# Shaping a minibinder for dephospho-CoA kinase

The starting design is a 70-residue helical minibinder that rests mainly through its fourth helix on GTP-dependent dephospho-CoA kinase from Candidatus Hadarchaeia. All structures and binding outcomes here are computed predictions, not measurements.

Target: MLIFMVEDRLLRLPESLRPLLQQPLGRLFSSFSEVVEHLRKIKPARLVTVGDTVTSSFLHAGIKPDVVIVDLKAMRSPIDEKTRSLIDSFSGSVVRVKNPAATITPELWAAIKAAKPPVKIVVEGEEDLATIPAVISSPDGAVVVYGQPRAGLVLVEVDEKKRQEMRDILSKFVG

Starting design: SDEAFEEVYRFASENFPGVSRDEARAIYDFLRRTGTLEHFREVVRRGDEDLGRQYADMMDAVLAAIIWNQ

This is the structural model for those sequences.
């Protein structure tokens, strides 16, 4: 009932909450190689990637995520073209949603909640807040990986404690 | 060429301490196969920090693929 109500509303990130979200939501790794080393050991139930760069890094390494969430921006160089090509080659269903900056829209929630891997969710707008609904919607033992600007890669191992942490963060959104 | 390979090896060594010449060869071969080698060399030559960081990230993914397949 409460989850149904949250999914029906546009949620806005209040400015006062931004410092909290500048902290990693999970374990911070300094390099992609360290992330891969860790993933070999834990063998996640589901791998979710949020962001074009982290998604392309996994695909480049020959590791196929179950759910990829991307916005496909910044296509101005040979590197960006390679990134787009790798993400375009991802075999799975494709869902397109709108998600303006600093929001979590009902479209984004619905796409993440209904995800049947393999799936690529293409976001018109910004995808960085998608980590929160991705954690809430993922089973125990799933992993969500996203980039923390200028800090590295963050890996969230999903369990009920982590889901509750994300719900607590969302309770502070406006909507 | 040998010069292009040494440029790749030097850049990779600066970004990934302890990278081996075999690993640098894998990176070099990847840059050749993808047609990005000459763009990489230009980026390094002109000191473009943003694109240089993007190349370092790509190289990290090549190295991760080696780890994954061990």
């Amino acid at each position: 009932m409460l989850i149904f109500m949250v999914e029906d509303r546009l949620l806005r990130l209040p400015e006062s909450l931004r410092p909290l979200l500048q902290q990693p939501l999970g374990r911070l790794f300094s390099s992609f190689s360290e992330v891969v080393e860790h993933l070999r050991k834990i063998k996640p139930a589901r791998l979710v990637t949020v962001g074009d760069t982290v998604t392309s890094s996994f695909l480049h390494a020959g590791i196929k995520p179950d759910v990829v969430i991307v916005d496909l921006k910044a296509m101005r160089s040979p590197i960006d073209e390679k990134t787009r090509s790798l993400i375009d080659s991802f075999s799975g269903s494709v869902v397109r949603v709108k998600n303006p900056a600093a929001t979590i829209t009902p479209e984004l929630w619905a796409a993440i909640k209904a995800a049947k891997p393999p799936v690529k969710i293409v976001v018109e707008g910004e995808e960085d807040l998608a980590t929160i609904p991705a954690v809430i919607s993922s089973p125990d033992g799933a992993v969500v990986v996203y980039g923390q600007p200028r800090a590295g890669l963050v890996l969230v191992e999903v369990d009920e404690k982590k889901r509750q942490e994300m719900r607590d963060i969302l309770s502070k959104f406006v909507g | 060429s040998d010069e292009a390979f040494e440029e790749v090896y030097r850049f990779a060594s600066e970004n990934f301490p302890g990278v081996s010449r075999d690993e640098a060869r894998a990176i070099y071969d990847f840059l050749r196969r993808t047609g990005t080698l000459e763009h990489f060399r230009e980026v390094v030559r002109r000191g473009d920090e943003d694109l240089g960081r993007q190349y370092a990230d790509m190289m990290d993914a090549v190295l991760a693929a080696i780890i994954w397949n061990q």

Binder helix 4 lies across target residues S31 to R40 and S57 to I63, and also reaches target I79. Helix 2 meets target H60, and helix 3 meets target P78. Each mutant is compared with its parent, the best design so far. Residues belong to the binder unless marked as the target's.

## Helix 4 and its neighbours

L63 grazes target S33, while W68 rests against target V36, R40 and I63. After L63Y/W68V, how well does this binder bind?

Prediction: Probably less well than before. The mutant finds no reliable placement. Losing the broad tryptophan ring may be responsible, though the added tyrosine could also interfere.

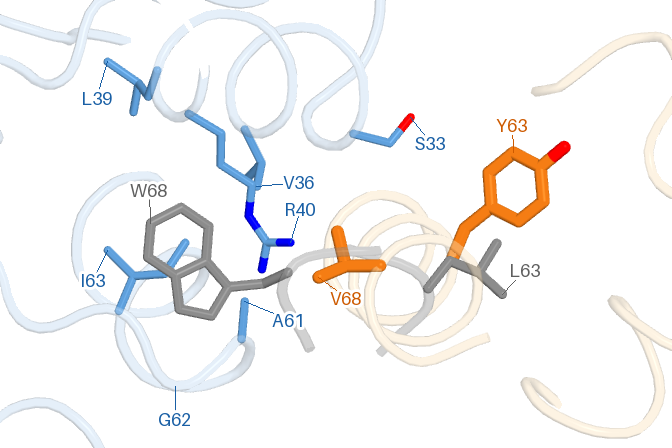
L63Y/W68V near target S33, V36, R40 and I63, with old side chains gray, new ones orange and target residues blue. Here and below, any dashes link polar atoms that lie close in one sampled model; a bond that most other predictions lack is treated as absent in the text.

L51 brushes target S77 and I79. D60 touches target S31 and F32, and hydrogen-bonds to target S33 and the F32 and S33 backbone. What's the verdict on L51Y/D60T?

Prediction: Unfavourable, with weaker binding expected. No clear binding mode emerges. Threonine may not reproduce aspartate's hydrogen bonds, but either swap could contribute.

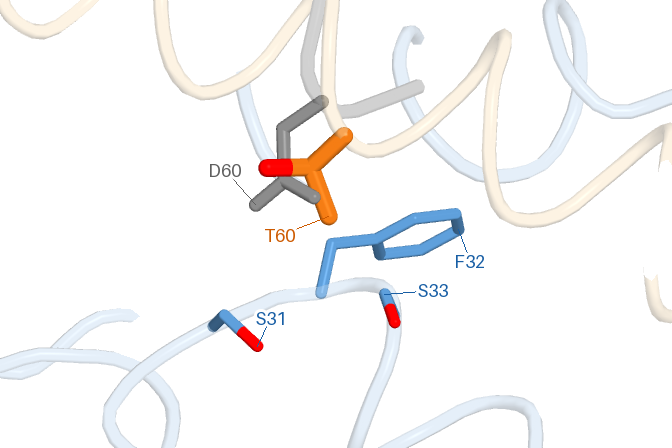
D60T beside target S31, F32 and S33.

T34 only skims target K82, as M58 does target H60. Would you expect T34M/M58I to loosen the binder's hold?

Prediction: No, the modelled hold tightens greatly, and this mutant becomes the parent. M34 lies against target H60 and K82, with a backbone hydrogen bond to the latter. I58 contacts target I79 as Q54 lets go, and W68 gains target L39. Better hydrophobic packing is a plausible reason, though neither swap can be credited alone.

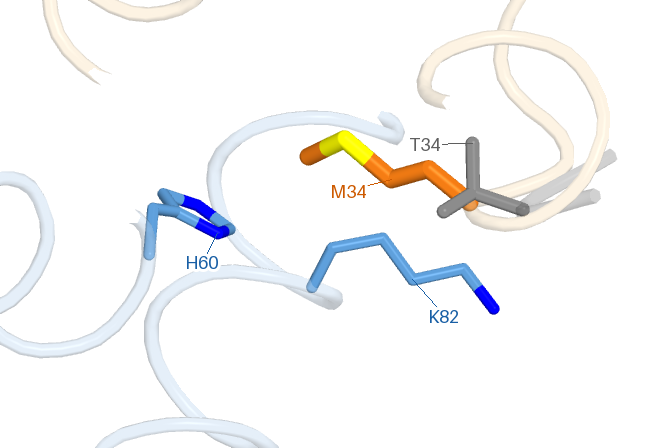
T34M beside target H60 and K82.

Y55 leans on target I79. Is Y55L bad news for binding?

Prediction: Yes, predicted binding suffers badly. The binder's position becomes uncertain, suggesting that leucine cannot replace the flat aromatic surface against target I79.

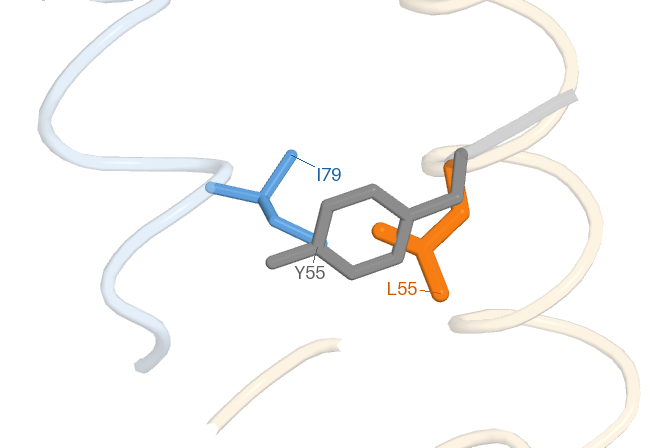
Y55L beside target I79.

D60 hydrogen-bonds to target F32 and S33, while A61 nestles against target F32 and S57. How does D60E/A61H compare with the parent?

Prediction: It probably underperforms by a wide margin. E60 keeps those partners and adds a hydrogen bond to target S31. H61 bonds to target S57 and reaches target H60. These added contacts do not explain the loss, though larger side chains might strain a close fit.

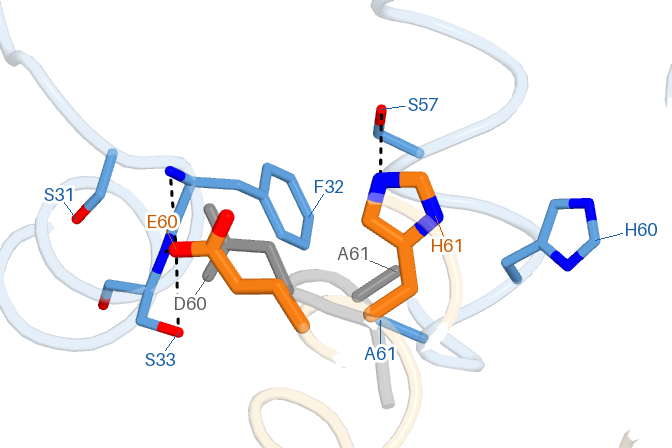
D60E/A61H among target S31, F32, S33, S57 and H60.

A64 sits against target F32 and V36, and A65 against the target's A61. Is binding lost with A64E/A65I?

Prediction: Yes, computed binding declines sharply. No dependable arrangement forms. There may be little room for either larger residue, and glutamate would bring charge onto a nonpolar patch.

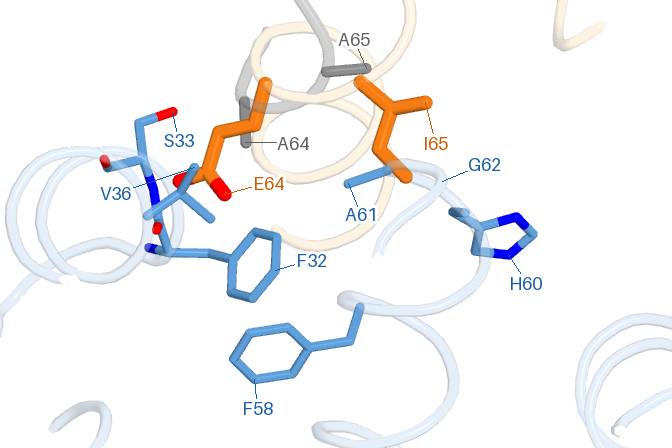
A64E/A65I laid onto the parent's pose, near target F32, V36 and A61.

W68 now covers target V36, L39, R40 and I63. After W68A, how well does this binder bind?

Prediction: Probably far less well. The mutant has no convincing placement. This lone swap suggests that tryptophan anchors the helix on a largely hydrophobic patch that a methyl group cannot cover.

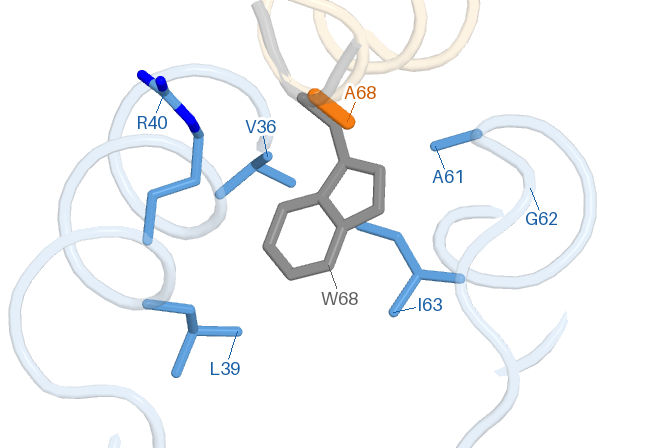
W68A among target V36, L39, R40 and I63.

## Around target H60, R40 and K82

F30, on helix 2, presses against target H60. What's the verdict on F30H?

Prediction: Favourable: modelled binding improves, and the swap is carried forward. H30 hydrogen-bonds to target H60. I58 and A61 also gain contact with that histidine, while I58 leaves target I79. Histidine probably suits this spot because it keeps a ring while adding a polar partner.

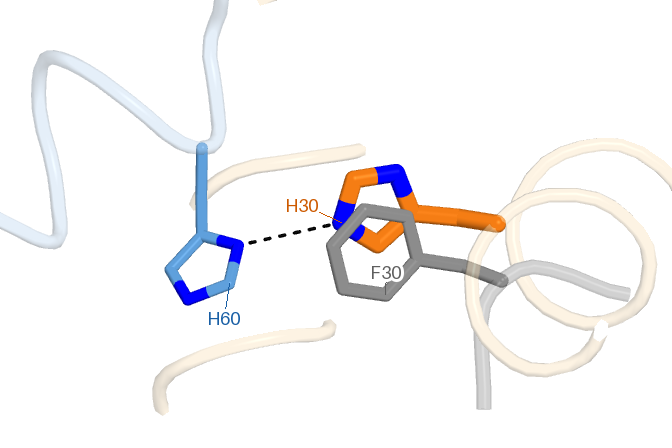
F30H beside target H60.

Q70, at the binder's tail, makes a backbone hydrogen bond with target R40. Would you expect Q70V to loosen the hold?

Prediction: Yes, the computed hold loosens. V70 keeps the same bond, so the contacts leave this result unexplained.

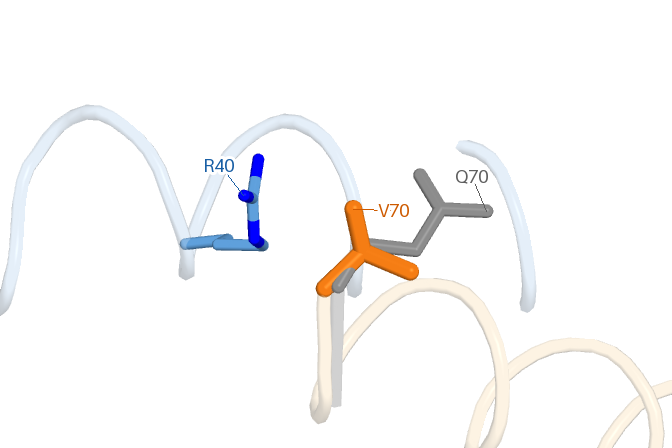
Q70V beside target R40.

T36, on helix 3, touches target K82. Is T36L bad news for binding?

Prediction: No, good news: predicted binding rises greatly, making this the new parent. L36 reaches both target P78 and K82, and I58 regains target I79. The longer, nonpolar leucine probably fits better against the proline ring and lysine's hydrocarbon stem.

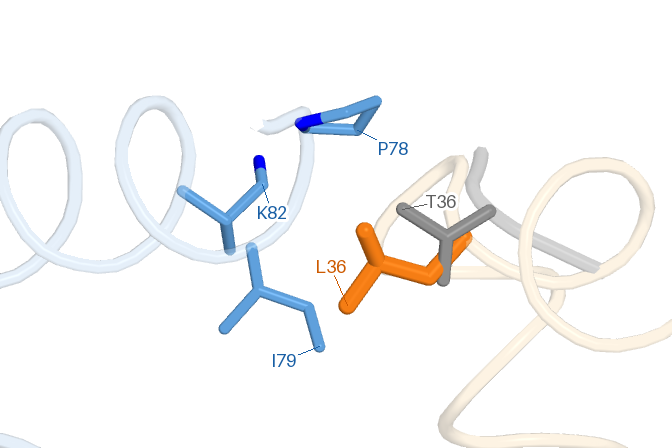
T36L beside target P78, I79 and K82.

## Around target F32, S33 and H60

M34 now contacts target H60, K82 and L86, while D60 hydrogen-bonds to target F32 and S33. How does M34R/D60A measure up to the parent?

Prediction: It probably falls far short. R34 retains only the backbone bond with target K82, and A60 scarcely reaches its neighbours. Lost packing and lost hydrogen bonds could both matter, as could placing arginine's positive charge near a lysine.

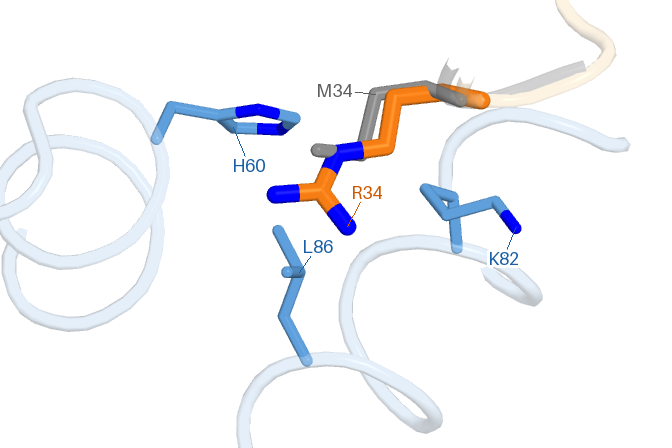
M34R beside target H60, K82 and L86.

H30 both rests against target H60 and hydrogen-bonds to it. Is binding lost with H30T?

Prediction: Yes, modelled binding drops steeply. T30 makes no lasting target contact, and I58 loses target H60. Threonine can form hydrogen bonds, but seems too short to make this one.

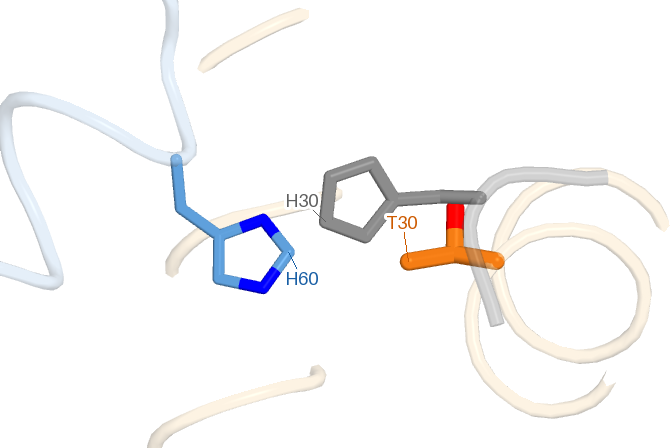
H30T beside target H60.

D60 touches target F32 and hydrogen-bonds to target S33 and the backbone of both. After D60V, how well does this binder bind?

Prediction: Probably less well than the parent. V60 only grazes those residues, and the hydrogen bonds disappear. This isolated swap suggests that the carboxylate matters: aspartate is well suited to accepting bonds from backbone amides at the start of a helix.

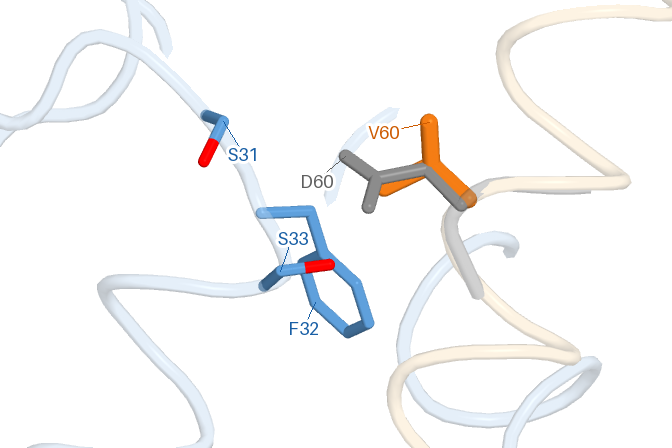
D60V beside target S31, F32 and S33.

I58 lies against target H60 and I79, and D60 holds target F32 and S33. What's the verdict on I58L/D60E?

Prediction: Unfavourable, with weaker binding expected. L58 keeps both neighbours, and E60 adds a hydrogen bond to target S31. However, M34 loses target H60 and A64 loses target S33. Either the longer acid or the altered branching may disturb nearby packing.

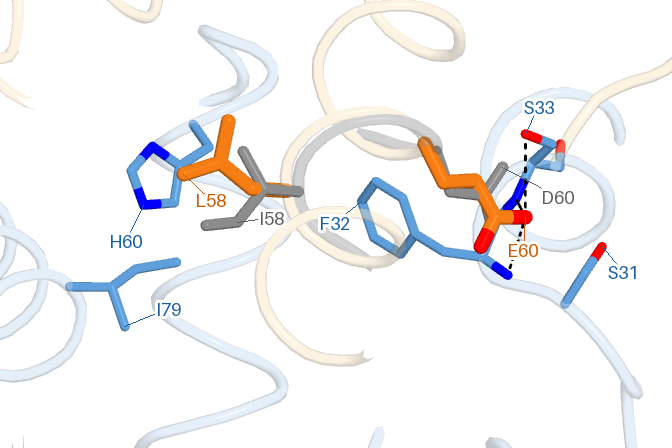
I58L/D60E near target S31, F32, S33, H60 and I79.

The parent's H30 still pairs with target H60 through packing and a hydrogen bond. Would you expect H30N to loosen the hold?

Prediction: Yes, the predicted hold loosens greatly. N30 hardly meets target H60, and the binder shifts position. Polarity alone appears insufficient without histidine's reach and ring.

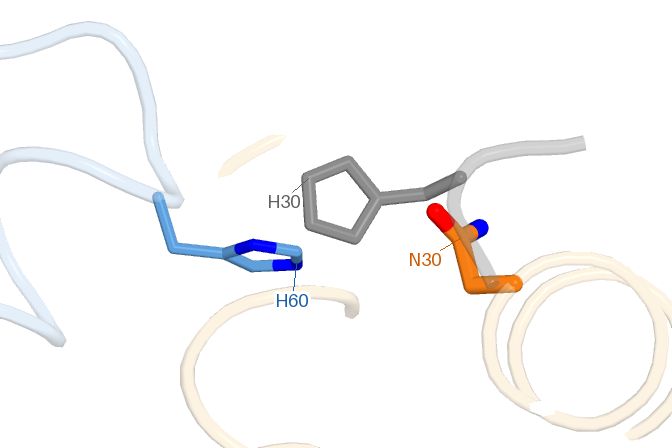
H30N beside target H60.

## The whole interface

The best design overall carries F30H/T34M/T36L/M58I and is predicted to bind far better than the start.

Final design: SDEAFEEVYRFASENFPGVSRDEARAIYDHLRRMGLLEHFREVVRRGDEDLGRQYADIMDAVLAAIIWNQ

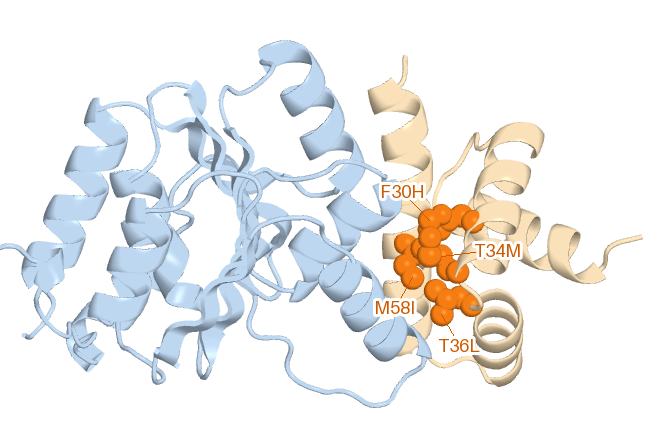
The final complex, with the target pale blue, the binder pale orange and side chains that differ from the start as orange spheres.

Along helix 4, the predictions favour aromatic anchors: Y55 on target I79, and W68 across target V36, L39, R40 and I63. Between them, they favour aspartate at 60 for bonding to target F32 and S33. Isoleucine at 58 and small alanines at 61, 64 and 65 also appear suitable, although that evidence comes only from paired swaps.

On helices 2 and 3, they favour histidine at 30 facing target H60, leucine at 36 against target P78 and K82, and, again from paired swaps, methionine at 34 along target H60, K82 and L86.

They disfavour shrinking the aromatic anchors, short polar residues at 30, and valine at 60 or 70. Extra bulk at 60, 61, 64 and 65 also looks best avoided, even where it adds hydrogen bonds.